Scientist: This site sets a mixed chemical problem. Leu56, Leu60, Ala61 and Ile67 offer greasy helical surface, but Lys11, Lys21, Arg63 and Glu69 put charge around it, and Gly68 has no side chain to hold. A binder has to bury the first group, answer the second and use exposed backbone where it can. The target is an OmpA family protein from Alphaproteobacteria.
Target sequence: MRVGFDSGSAKLGPQASQQLKRIAEGMSKDEQLRLQLLAYAGGTSETASQARRLSLSRALAARSYLIGEGVRSTRIDVRALGNKSEGGPPDRIDIIITKR
The starting binder is an antibody Fv, with H: for the heavy chain and L: for the light. Numbering simply runs along each chain.
Starting design: VH: EVQLVESGAEVKKPGASVKVSCKASGYTFTDFFIHWVRQAPGQRLEWMGWINPGTGYAKYSQKFQDRVTITRDTSASTAYMELSSLRSEDTAIYYCARSRRIPSGGGYTLPQAALDYWGQGTLVTVSS VL: QSALTQPASVSGSPGQSITISCTGTSSDVLLIDYVSWFQQHPGKAPKLMLYDVSERPSGVSSRFSGSKSGNTASLTISGLQAEDEADYYCSSVTADADLVFGGGTKLTVL

Co-folded model of the target and the binder:
Amino acid sequence: MRVGFDSGSAKLGPQASQQLKRIAEGMSKDEQLRLQLLAYAGGTSETASQARRLSLSRALAARSYLIGEGVRSTRIDVRALGNKSEGGPPDRIDIIITKR
Amino acid sequence: EVQLVESGAEVKKPGASVKVSCKASGYTFTDFFIHWVRQAPGQRLEWMGWINPGTGYAKYSQKFQDRVTITRDTSASTAYMELSSLRSEDTAIYYCARSRRIPSGGGYTLPQAALDYWGQGTLVTVSS
Amino acid sequence: QSALTQPASVSGSPGQSITISCTGTSSDVLLIDYVSWFQQHPGKAPKLMLYDVSERPSGVSSRFSGSKSGNTASLTISGLQAEDEADYYCSSVTADADLVFGGGTKLTVL
């Protein structure tokens, strides 16, 4: 599952927020579910540290939203992967749902 | 037309508890978080916690988590903050304030970030 | 210690522009894109002046504007007026969904 961002921005838009809300609702139905947030940002090898910082901001904004919707912080892991996407939109979070 | 109306001033002794109410009107109560923010005389604003009225889930500042309980009654459109084991340092004005739970169109903010309407404040005085 | 740092006071003359800064520390997980600003007159509840760094709520004068650079958000008041004399607070949200206030800035209009 993927959540998109505008280039250069970590702001959660209405669609991104609605996707995260639906995920939080699903999480409330099974306490054994966990989330991994893999965040990316567009950039070049020369801007890699900027891309990593932006990808971190995206992951943390999504984490804060999910906590506000009732997901316990211990159920959310984040990874800021910067410009190291191996395909797909460069400005995104991939959300991986796992079971303990 | 949006209003947050808090309960009246309280005078308490050290060791007592106080429960302040915040009645919301003019909007859909469950669409907004309710925050509690206090301000001691001449001091800065201090966040105490919030409640998600849709779920009943509350989150507290680390400073207050052992003494504060935030609840709500959706049928009354009312949030409550209860502070226990009162000390003289708890003498302050206690505000409730709302923030949007779900961003509106146009990139409106994260929950908890924009406190757009505030209660009038409740003075709690703790004296021996 | 606050995770958001503001100057204790600023001053200006009527008609001038002034800027109040709000700087997060690198050790805090602050979401600087979600900074809000509040005006508080003595004896009154705070009033939201800006949110999301630069967005003005309905009814707030365009004399109030906001910006960010790096880990610093700024409130600028142009055309300073006597009624702008107040305390100003910035706030932000953390990755743990906690709200944080800056220490406040007293604006004096000379």
């Amino acid at each position: 599952m993927r959540v998109g961002f505008d280039s250069g921005s970590a702001k959660l838009g209405p669609q991104a927020s609605q996707q995260l809300k639906r995920i939080a609702e699903g999480m409330s139905k099974d306490e054994q579910l966990r989330l991994q947030l893999l965040a990316y940002a567009g950039g070049t090898s020369e801007t890699a540290s900027q891309a990593r910082r932006l990808s971190l901001s995206r992951a943390l904004a999504a984490r804060s939203y999910l906590i506000g919707e009732g997901v316990r912080s211990t159920r959310i892991d984040v990874r800021a992967l910067g410009n190291k996407s191996e395909g797909g939109p460069p400005d995104r979070i991939d959300i991986i749902i796992t079971k303990r | 037309e949006v209003q947050l109306v808090e309960s009246g001033a309280e005078v308490k002794k050290p060791g007592a508890s106080v429960k302040v109410s915040c009645k919301a009107s003019g909007y859909t109560f469950t669409d907004f978080f309710i925050h509690w923010v206090r301000q001691a005389p001449g001091q800065r604003l201090e966040w105490m916690g919030w409640i998600n009225p849709g779920t009943g889930y509350a989150k507290y500042s680390q400073k207050f988590q052992d003494r504060v309980t935030i609840t709500r009654d959706t049928s009354a459109s009312t949030a409550y903050m209860e502070l226990s084991s009162l000390r003289s340092e708890d003498t302050a004005i206690y505000y409730c304030a709302r923030s949007r739970r779900i961003p509106s169109g146009g990139g409106y903010t994260l929950p908890q970030a924009a406190l757009d309407y505030w209660g009038q404040g409740t003075l709690v005085t703790v004296s021996s | 210690q606050s995770a958001l740092t503001q100057p204790a006071s600023v001053s200006g003359s009527p008609g001038q522009s002034i800027t109040i800064s709000c700087t997060g520390t690198s050790s805090d997980v602050l979401l600087i894109d979600y900074v809000s600003w509040f005006q508080q007159h003595p004896g009154k509840a705070p009033k939201l002046m800006l949110y999301d760094v630069s967005e003005r709520p309905s009814g707030v004068s365009s004399r109030f504007s906001g910006s960010k650079s790096g880990n610093t958000a700024s409130l600028t008041i142009s055309g300073l007026q006597a009624e702008d004399e107040a305390d100003y607070y910035c706030s932000s949200v953390t990755a743990d969904a906690d709200l944080v206030f800056g220490g406040g800035t007293k604006l004096t209009v000379l």

Colleague: Keep in mind that every structure and every verdict here comes from a computer model; no assay has measured any binding. Unprefixed residues belong to the target.

Scientist: Does the mutant pairing H:N52D with H:P103G make the association less stable?

Colleague: In the starting design, the H:Asn52 side chain in CDR-H2 hydrogen-bonds to the backbone of Gly68, and H:Pro103 in CDR-H3 packs against Ser17. The association is predicted to become much less stable, so the current lead stays. The model finds no dependable placement for the mutant. One likely factor is that Asp brings negative charge close to Glu69, though the pair can't be separated.

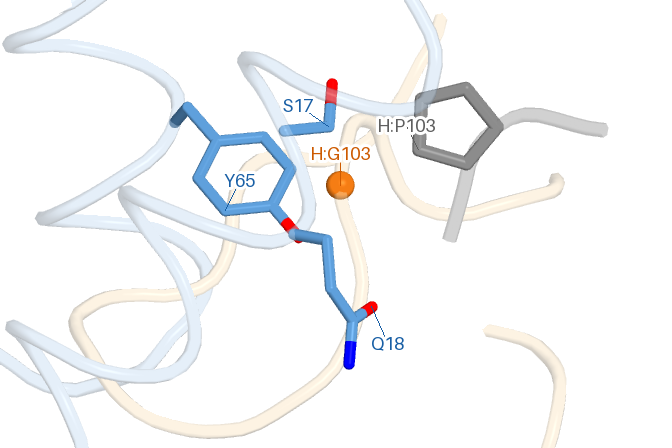
H:P103G laid onto the earlier design's pose, with the old side chain gray, the new one orange and target residues Ser17, Gln18 and Tyr65 blue. In every panel, a dashed line is a polar contact in that particular model; the text goes by what most predictions agree on, which may be fewer bonds.

Scientist: Can I order L:T94Y without worrying about losing binding?

Colleague: L:Thr94 sits in CDR-L3, where its backbone hydrogen-bonds to Ser64. Binding is predicted to drop sharply, and the current lead is unchanged. The mutant has no reliable pose, so no new contacts can be read. Tyr is far larger than Thr, and probably crowds a spot where the binder's backbone needs to come close.

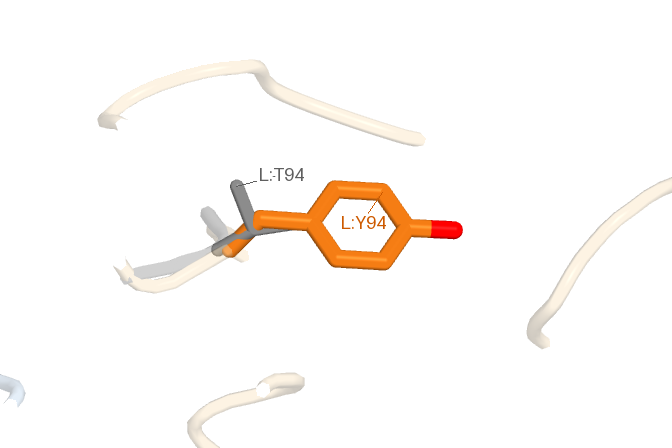
Close-up of L:T94Y, with no target residue near enough to be drawn.

Scientist: Could H:Y108L together with L:L31M cost the binder some of its grip?

Colleague: H:Tyr108, in CDR-H3, only grazes Leu12. L:Leu31, in CDR-L1, packs on Leu60 and Ala61. The predicted grip loosens badly, and neither substitution is kept. The model can't settle this mutant on the site. Met is greasy like Leu but more flexible, which may suit that patch less well; the pairing leaves the blame open.

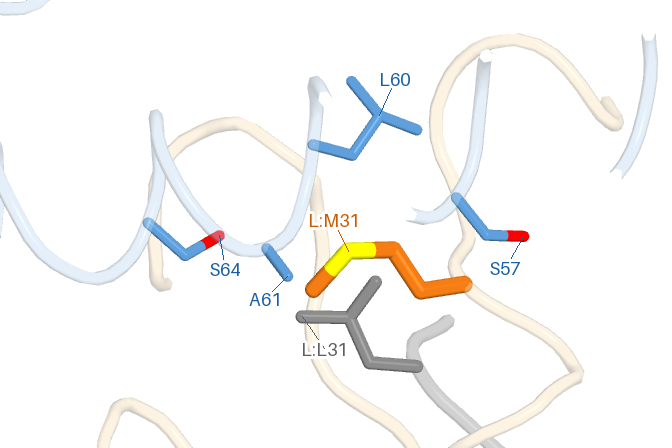
Close-up of L:L31M with target residues Ser57, Leu60, Ala61 and Ser64.

Scientist: Is the mutant with H:D31K and H:I102E a gain or a loss for binding, in your view?

Colleague: H:Asp31 in CDR-H1 has no lasting contact with the target, while H:Ile102 in CDR-H3 packs on Lys21. Seemingly a loss, by prediction, and the current lead stands. H:Lys31 still finds no partner, and H:Glu102 merely grazes Lys21. Glu has the opposite charge to Lys21, but that apparently doesn't repay the lost greasy packing.

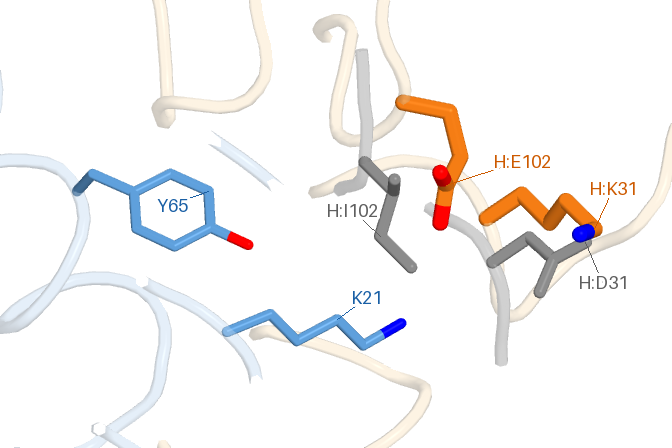
Close-up of H:I102E and H:D31K with target residues Lys21 and Tyr65.

Scientist: Does H:L110V make the association less stable?

Colleague: H:Leu110, in CDR-H3, packs on Tyr65. Predicted stability is about the same, and the current lead keeps its Leu. H:Val110 is too short to hold a steady contact with the target, so the Tyr65 packing seems to contribute little here.

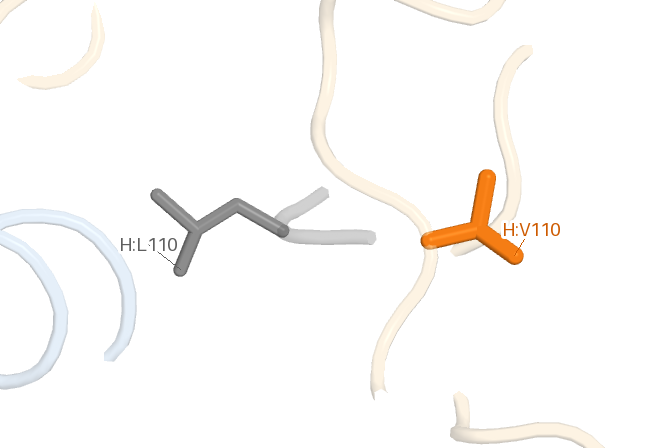
Close-up of H:L110V, the old binder laid onto the new pose, with no target residue near enough to be drawn.

Scientist: Can I order H:W50F plus L:A97E without worrying about losing binding?

Colleague: H:Trp50 in CDR-H2 packs on Gly68, and L:Ala97 in CDR-L3 packs on Ile67. Binding is predicted to fall heavily, and the current lead is retained. No trustworthy pose emerges. Putting a charged Glu against greasy Ile67 is a likely problem, but the smaller ring at H:50 could matter as well.

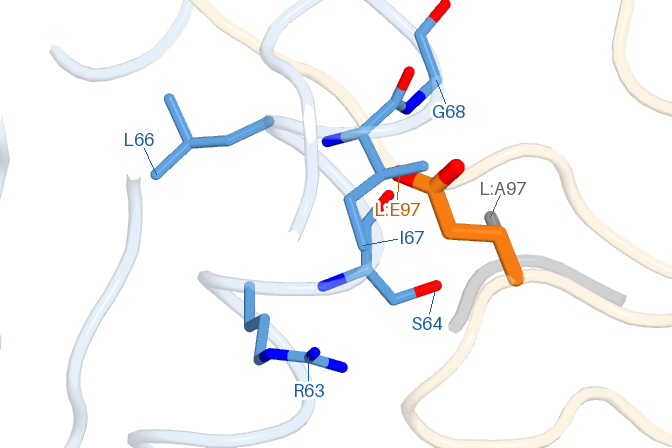
L:A97E laid onto the earlier design's pose, with target residues Arg63, Ser64, Leu66, Ile67 and Gly68.

Scientist: Could H:P53T with H:L115F cost the binder some of its grip?

Colleague: Neither H:Pro53 in CDR-H2 nor H:Leu115 in CDR-H3 has a steady contact with the target. The grip is predicted to tighten, so both substitutions carry forward in the new current lead. The new residues don't touch the target either, but nearby H:Asn52 gains a hydrogen bond to Glu69. An indirect effect on loop shape is plausible; which substitution matters is unknown.

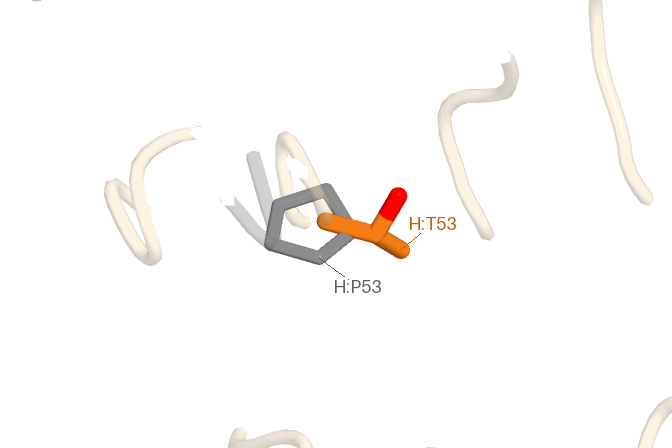
Close-up of H:P53T, with no target residue near enough to be drawn.

Scientist: Is H:R101G with L:Y34F a gain or a loss, in your view?

Colleague: H:Arg101, in CDR-H3, forms a salt bridge with Glu69, although it also sits near the like-charged Lys21. L:Tyr34, in CDR-L1, lightly touches Ala10, Lys11, Leu12 and Ala61. Seemingly a heavy loss, by prediction, so the current lead stays. The mutant has no dependable pose. Gly can't replace the salt bridge and Phe lacks Tyr's hydroxyl; either could contribute.

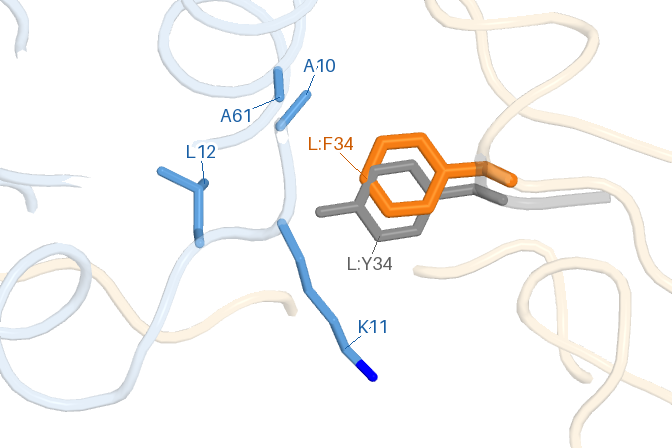
L:Y34F laid onto the earlier design's pose, with target residues Ala10, Lys11, Leu12 and Ala61.

Scientist: Does the mutant with H:T55I and H:Y57L make the association less stable?

Colleague: Both are in CDR-H2. H:Thr55 brushes Glu69, and H:Tyr57 packs on Gly70. The association is predicted to become more stable, and both substitutions join the current lead. H:Ile55 now packs on Glu69, while H:Leu57 lightly touches Ile67, Gly68 and Gly70. Elsewhere, the H:Arg101 backbone gains a hydrogen bond to Tyr65 and L:Asp52 packs on Lys11, while H:Lys59 loses its packing on Ile67 and H:Pro111 its packing on Gly68. Extra nonpolar surface from Ile may help, but the two aren't separated.

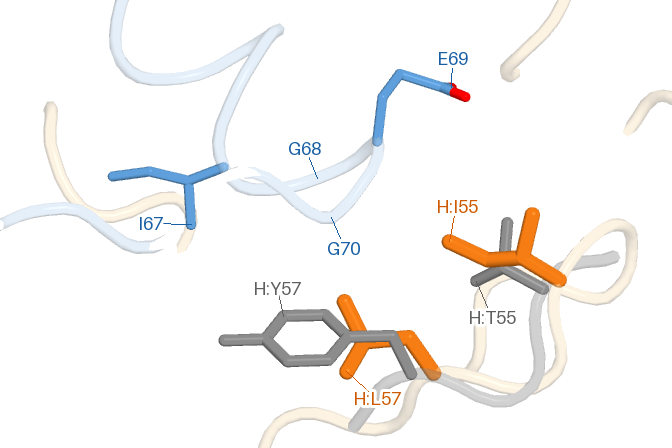
Close-up of H:Y57L and H:T55I with target residues Ile67, Gly68, Glu69 and Gly70.

Scientist: Can I order H:F33Q with L:A97F without worrying about losing binding?

Colleague: H:Phe33, in CDR-H1, packs on Gly68, and L:Ala97 packs on Ile67. Binding is predicted to drop steeply, leaving the current lead in place. The model offers no firm pose. Gln gives up an aromatic face, while Phe puts bulk where Ala was small, so either may be at fault.

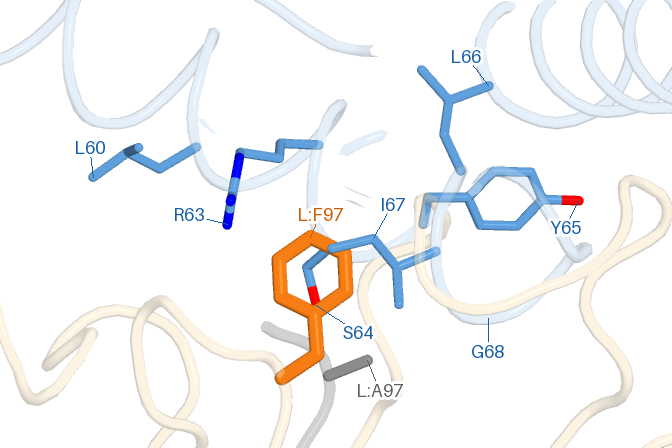
L:A97F laid onto the earlier design's pose, with target residues Leu60, Arg63, Ser64, Tyr65, Leu66, Ile67 and Gly68.

Scientist: Could H:W50T plus L:S27H cost the binder some of its grip?

Colleague: H:Trp50 packs on Gly68; L:Ser27, in CDR-L1, just reaches Leu60. The grip is predicted to loosen greatly, and the current lead is unaltered. Again the mutant can't be placed with confidence. Thr has much less surface than Trp to lay on Gly68, which is a likely cost, though L:His27 may add its own.

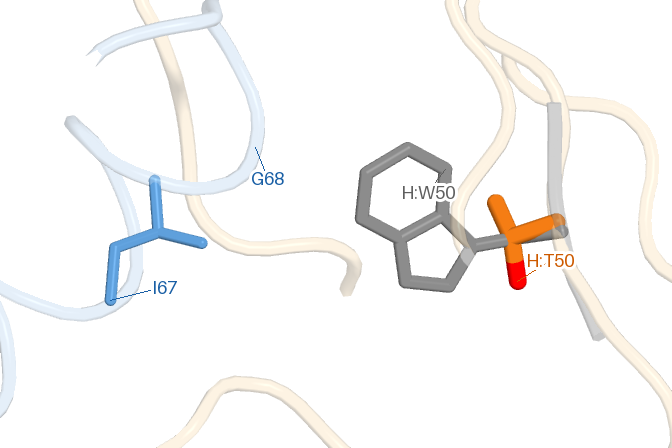
H:W50T laid onto the earlier design's pose, with target residues Ile67 and Gly68.

Scientist: Is H:R101D with L:D28N a gain or a loss for binding?

Colleague: H:Arg101 has its salt bridge with Glu69 and its backbone hydrogen bond to Tyr65, with Lys21 close by. L:Asp28, in CDR-L1, skims Leu56 and Leu60. Seemingly a severe loss, by prediction; the current lead remains. No pose can be relied on. Asp would set negative charge against Glu69, a probable source of trouble, but L:D28N isn't ruled out.

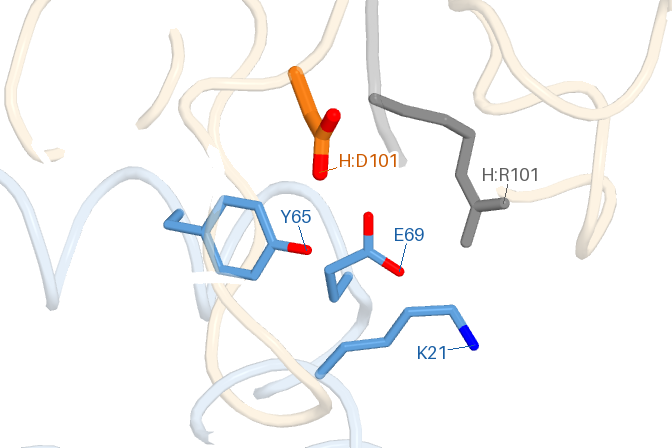
H:R101D laid onto the earlier design's pose, with target residues Lys21, Tyr65 and Glu69.

Scientist: Does pairing H:L57P with L:A95V make the association less stable?

Colleague: H:Leu57 lightly touches Ile67, Gly68 and Gly70. L:Ala95, in CDR-L3, packs on Leu60, and its backbone hydrogen-bonds to Arg63. The association is predicted to be far less stable, so neither is adopted. H:Pro57 grazes only Gly70, yet L:Val95 keeps both of Ala's contacts. L:Ser27 gains a hydrogen bond to Arg53, and H:Arg101 loses its backbone bond to Tyr65. These modest shifts don't explain so large a fall; Pro's rigidity in the loop is one possibility.

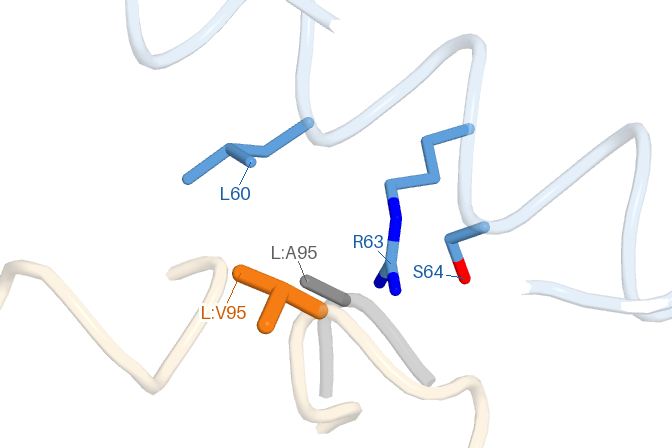
Close-up of L:A95V with target residues Leu60, Arg63 and Ser64.

Scientist: Can I order H:Y108L with L:A95F without worrying about losing binding?

Colleague: In the current lead, H:Tyr108 packs on Lys11, Leu12 and Gly13, and L:Ala95 has the contacts just described. Binding is predicted to drop, and the current lead holds. H:Leu108 barely reaches Pro14. L:Phe95 keeps Leu60 and the backbone bond while adding packing on Arg63, and H:Lys59 packs on Ile67 again. The likelier cost is the contact lost at H:108, but the pair doesn't prove it.

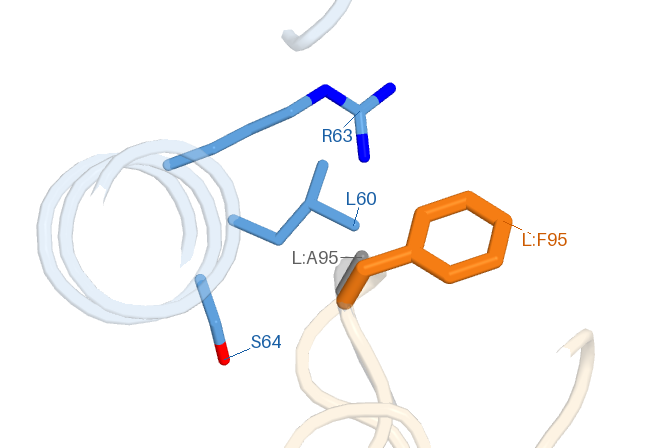
Close-up of L:A95F with target residues Leu60, Arg63 and Ser64.

Scientist: Could H:K59Y with L:L31W cost the binder some of its grip?

Colleague: H:Lys59, in CDR-H2, lightly touches Ile67, and L:Leu31 packs on Leu60 and Ala61. The grip is predicted to loosen severely; the current lead is untouched. The mutant gets no convincing pose. Trp is much bulkier than Leu and may not fit against that helix, though H:K59Y could share the blame.

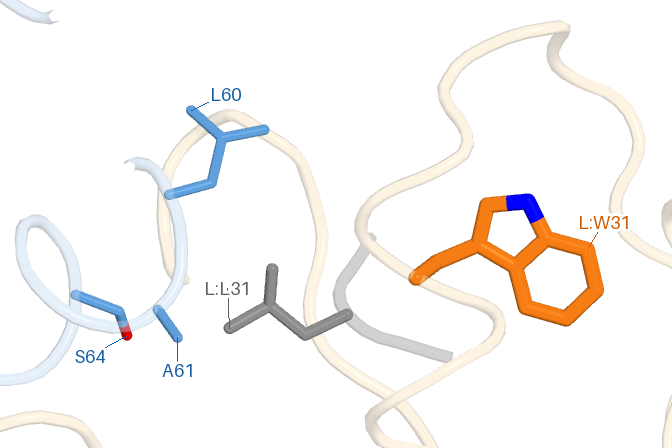
L:L31W laid onto the earlier design's pose, with target residues Leu60, Ala61 and Ser64.

Scientist: Is H:S104D with H:G107S a gain or a loss, in your view?

Colleague: Both lie in CDR-H3, and neither H:Ser104 nor H:Gly107 holds a steady target contact. Seemingly a major loss, by prediction, and the current lead stays. With no reliable pose, contacts can't explain it. Replacing Gly may cost the loop flexibility it needs.

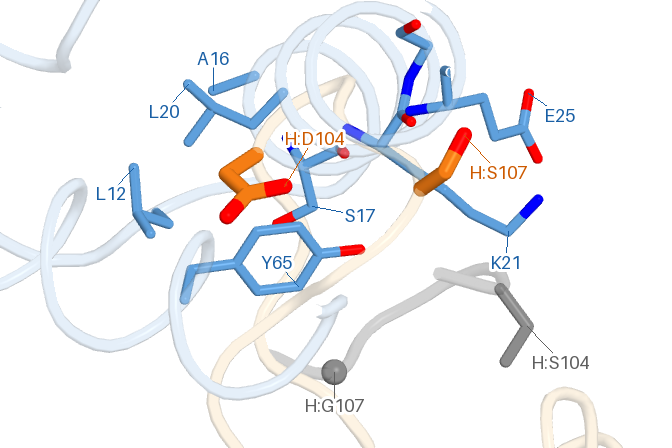
H:S104D and H:G107S laid onto the earlier design's pose, with target residues Leu12, Ala16, Ser17, Leu20, Lys21, Arg22, Glu25 and Tyr65.

Scientist: Does L:Y34I, on its own, make the association less stable?

Colleague: The L:Tyr34 side chain hydrogen-bonds to the backbone of Ala10 and Leu12 and packs on Lys11 and Ala61. The association is predicted to become much less stable, so Tyr stays in the current lead. The model can't place the mutant securely. Ile is greasy but can't form those hydrogen bonds, which probably accounts for much of the loss.

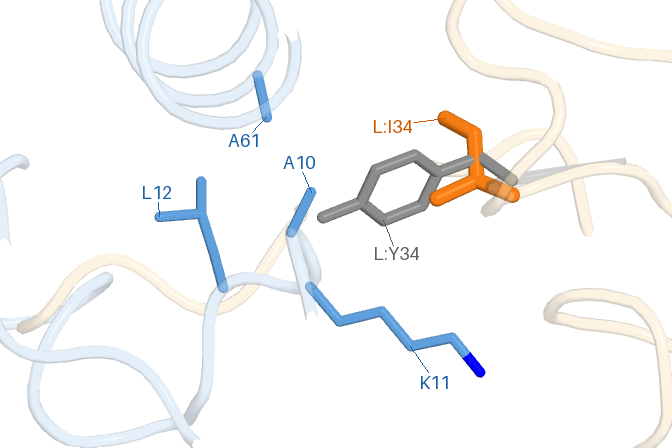
L:Y34I laid onto the earlier design's pose, with target residues Ala10, Lys11, Leu12 and Ala61.

Scientist: Can I order H:Y108N without worrying about losing binding?

Colleague: H:Tyr108 packs on Lys11, Leu12 and Gly13. Binding is predicted to improve, and the substitution is carried forward. H:Asn108 only brushes Leu12, so the contacts don't explain the gain. Perhaps a small polar side chain is simply more comfortable in this partly exposed place.

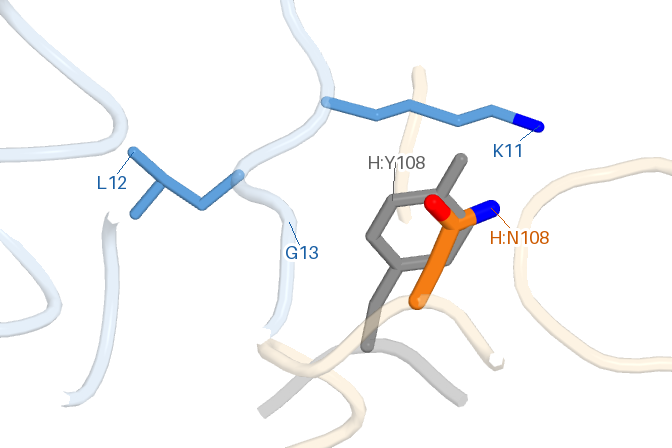
Close-up of H:Y108N with target residues Lys11, Leu12 and Gly13.

Scientist: Where does that leave the design?

Colleague: That last mutant is the overall best, predicted to bind far better than the start. It carries H:P53T, H:T55I, H:Y57L, H:Y108N and H:L115F.
Final design: VH: EVQLVESGAEVKKPGASVKVSCKASGYTFTDFFIHWVRQAPGQRLEWMGWINTGIGLAKYSQKFQDRVTITRDTSASTAYMELSSLRSEDTAIYYCARSRRIPSGGGNTLPQAAFDYWGQGTLVTVSS VL: QSALTQPASVSGSPGQSITISCTGTSSDVLLIDYVSWFQQHPGKAPKLMLYDVSERPSGVSSRFSGSKSGNTASLTISGLQAEDEADYYCSSVTADADLVFGGGTKLTVL

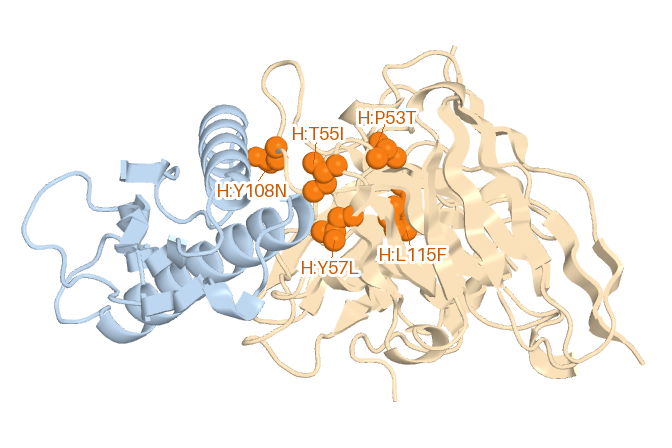
The whole final complex, target pale blue and binder pale orange, with side chains that differ from the start as orange spheres.

Scientist: So what does this target want from a binder?

Colleague: On the heavy chain, the predictions favor aromatic Phe33 and Trp50 over Gly68, polar Asn52 for the Gly68 backbone and Glu69, and positive Arg101 facing Glu69. Every replacement tried at these four lost, but always in a pair, so the individual costs are uncertain. Ile55 seems to suit Glu69's flank, and greasy Ile102 looks better on Lys21 than Glu, with similar doubt. Asn108 is favored on its own, while H:110 tolerates Leu or Val.

On the light chain, Tyr34 has the clearest case: Ile alone fails, and Phe fails in a pair. Keep small Thr94, since Tyr alone is predicted to be costly. Leu31 against Leu60 and Ala61, and small Ala97 against Ile67, also look worth keeping, though their replacements were only tried in pairs. Asp96 pairs with Arg63 in a salt bridge, but is untested.

What to avoid, then, is acid near Glu69, extra bulk in CDR-L3, and casual changes to CDR-H3 residues that seem idle: H:Ser104 and H:Gly107 touch nothing steadily, yet changing them together is predicted to be very damaging.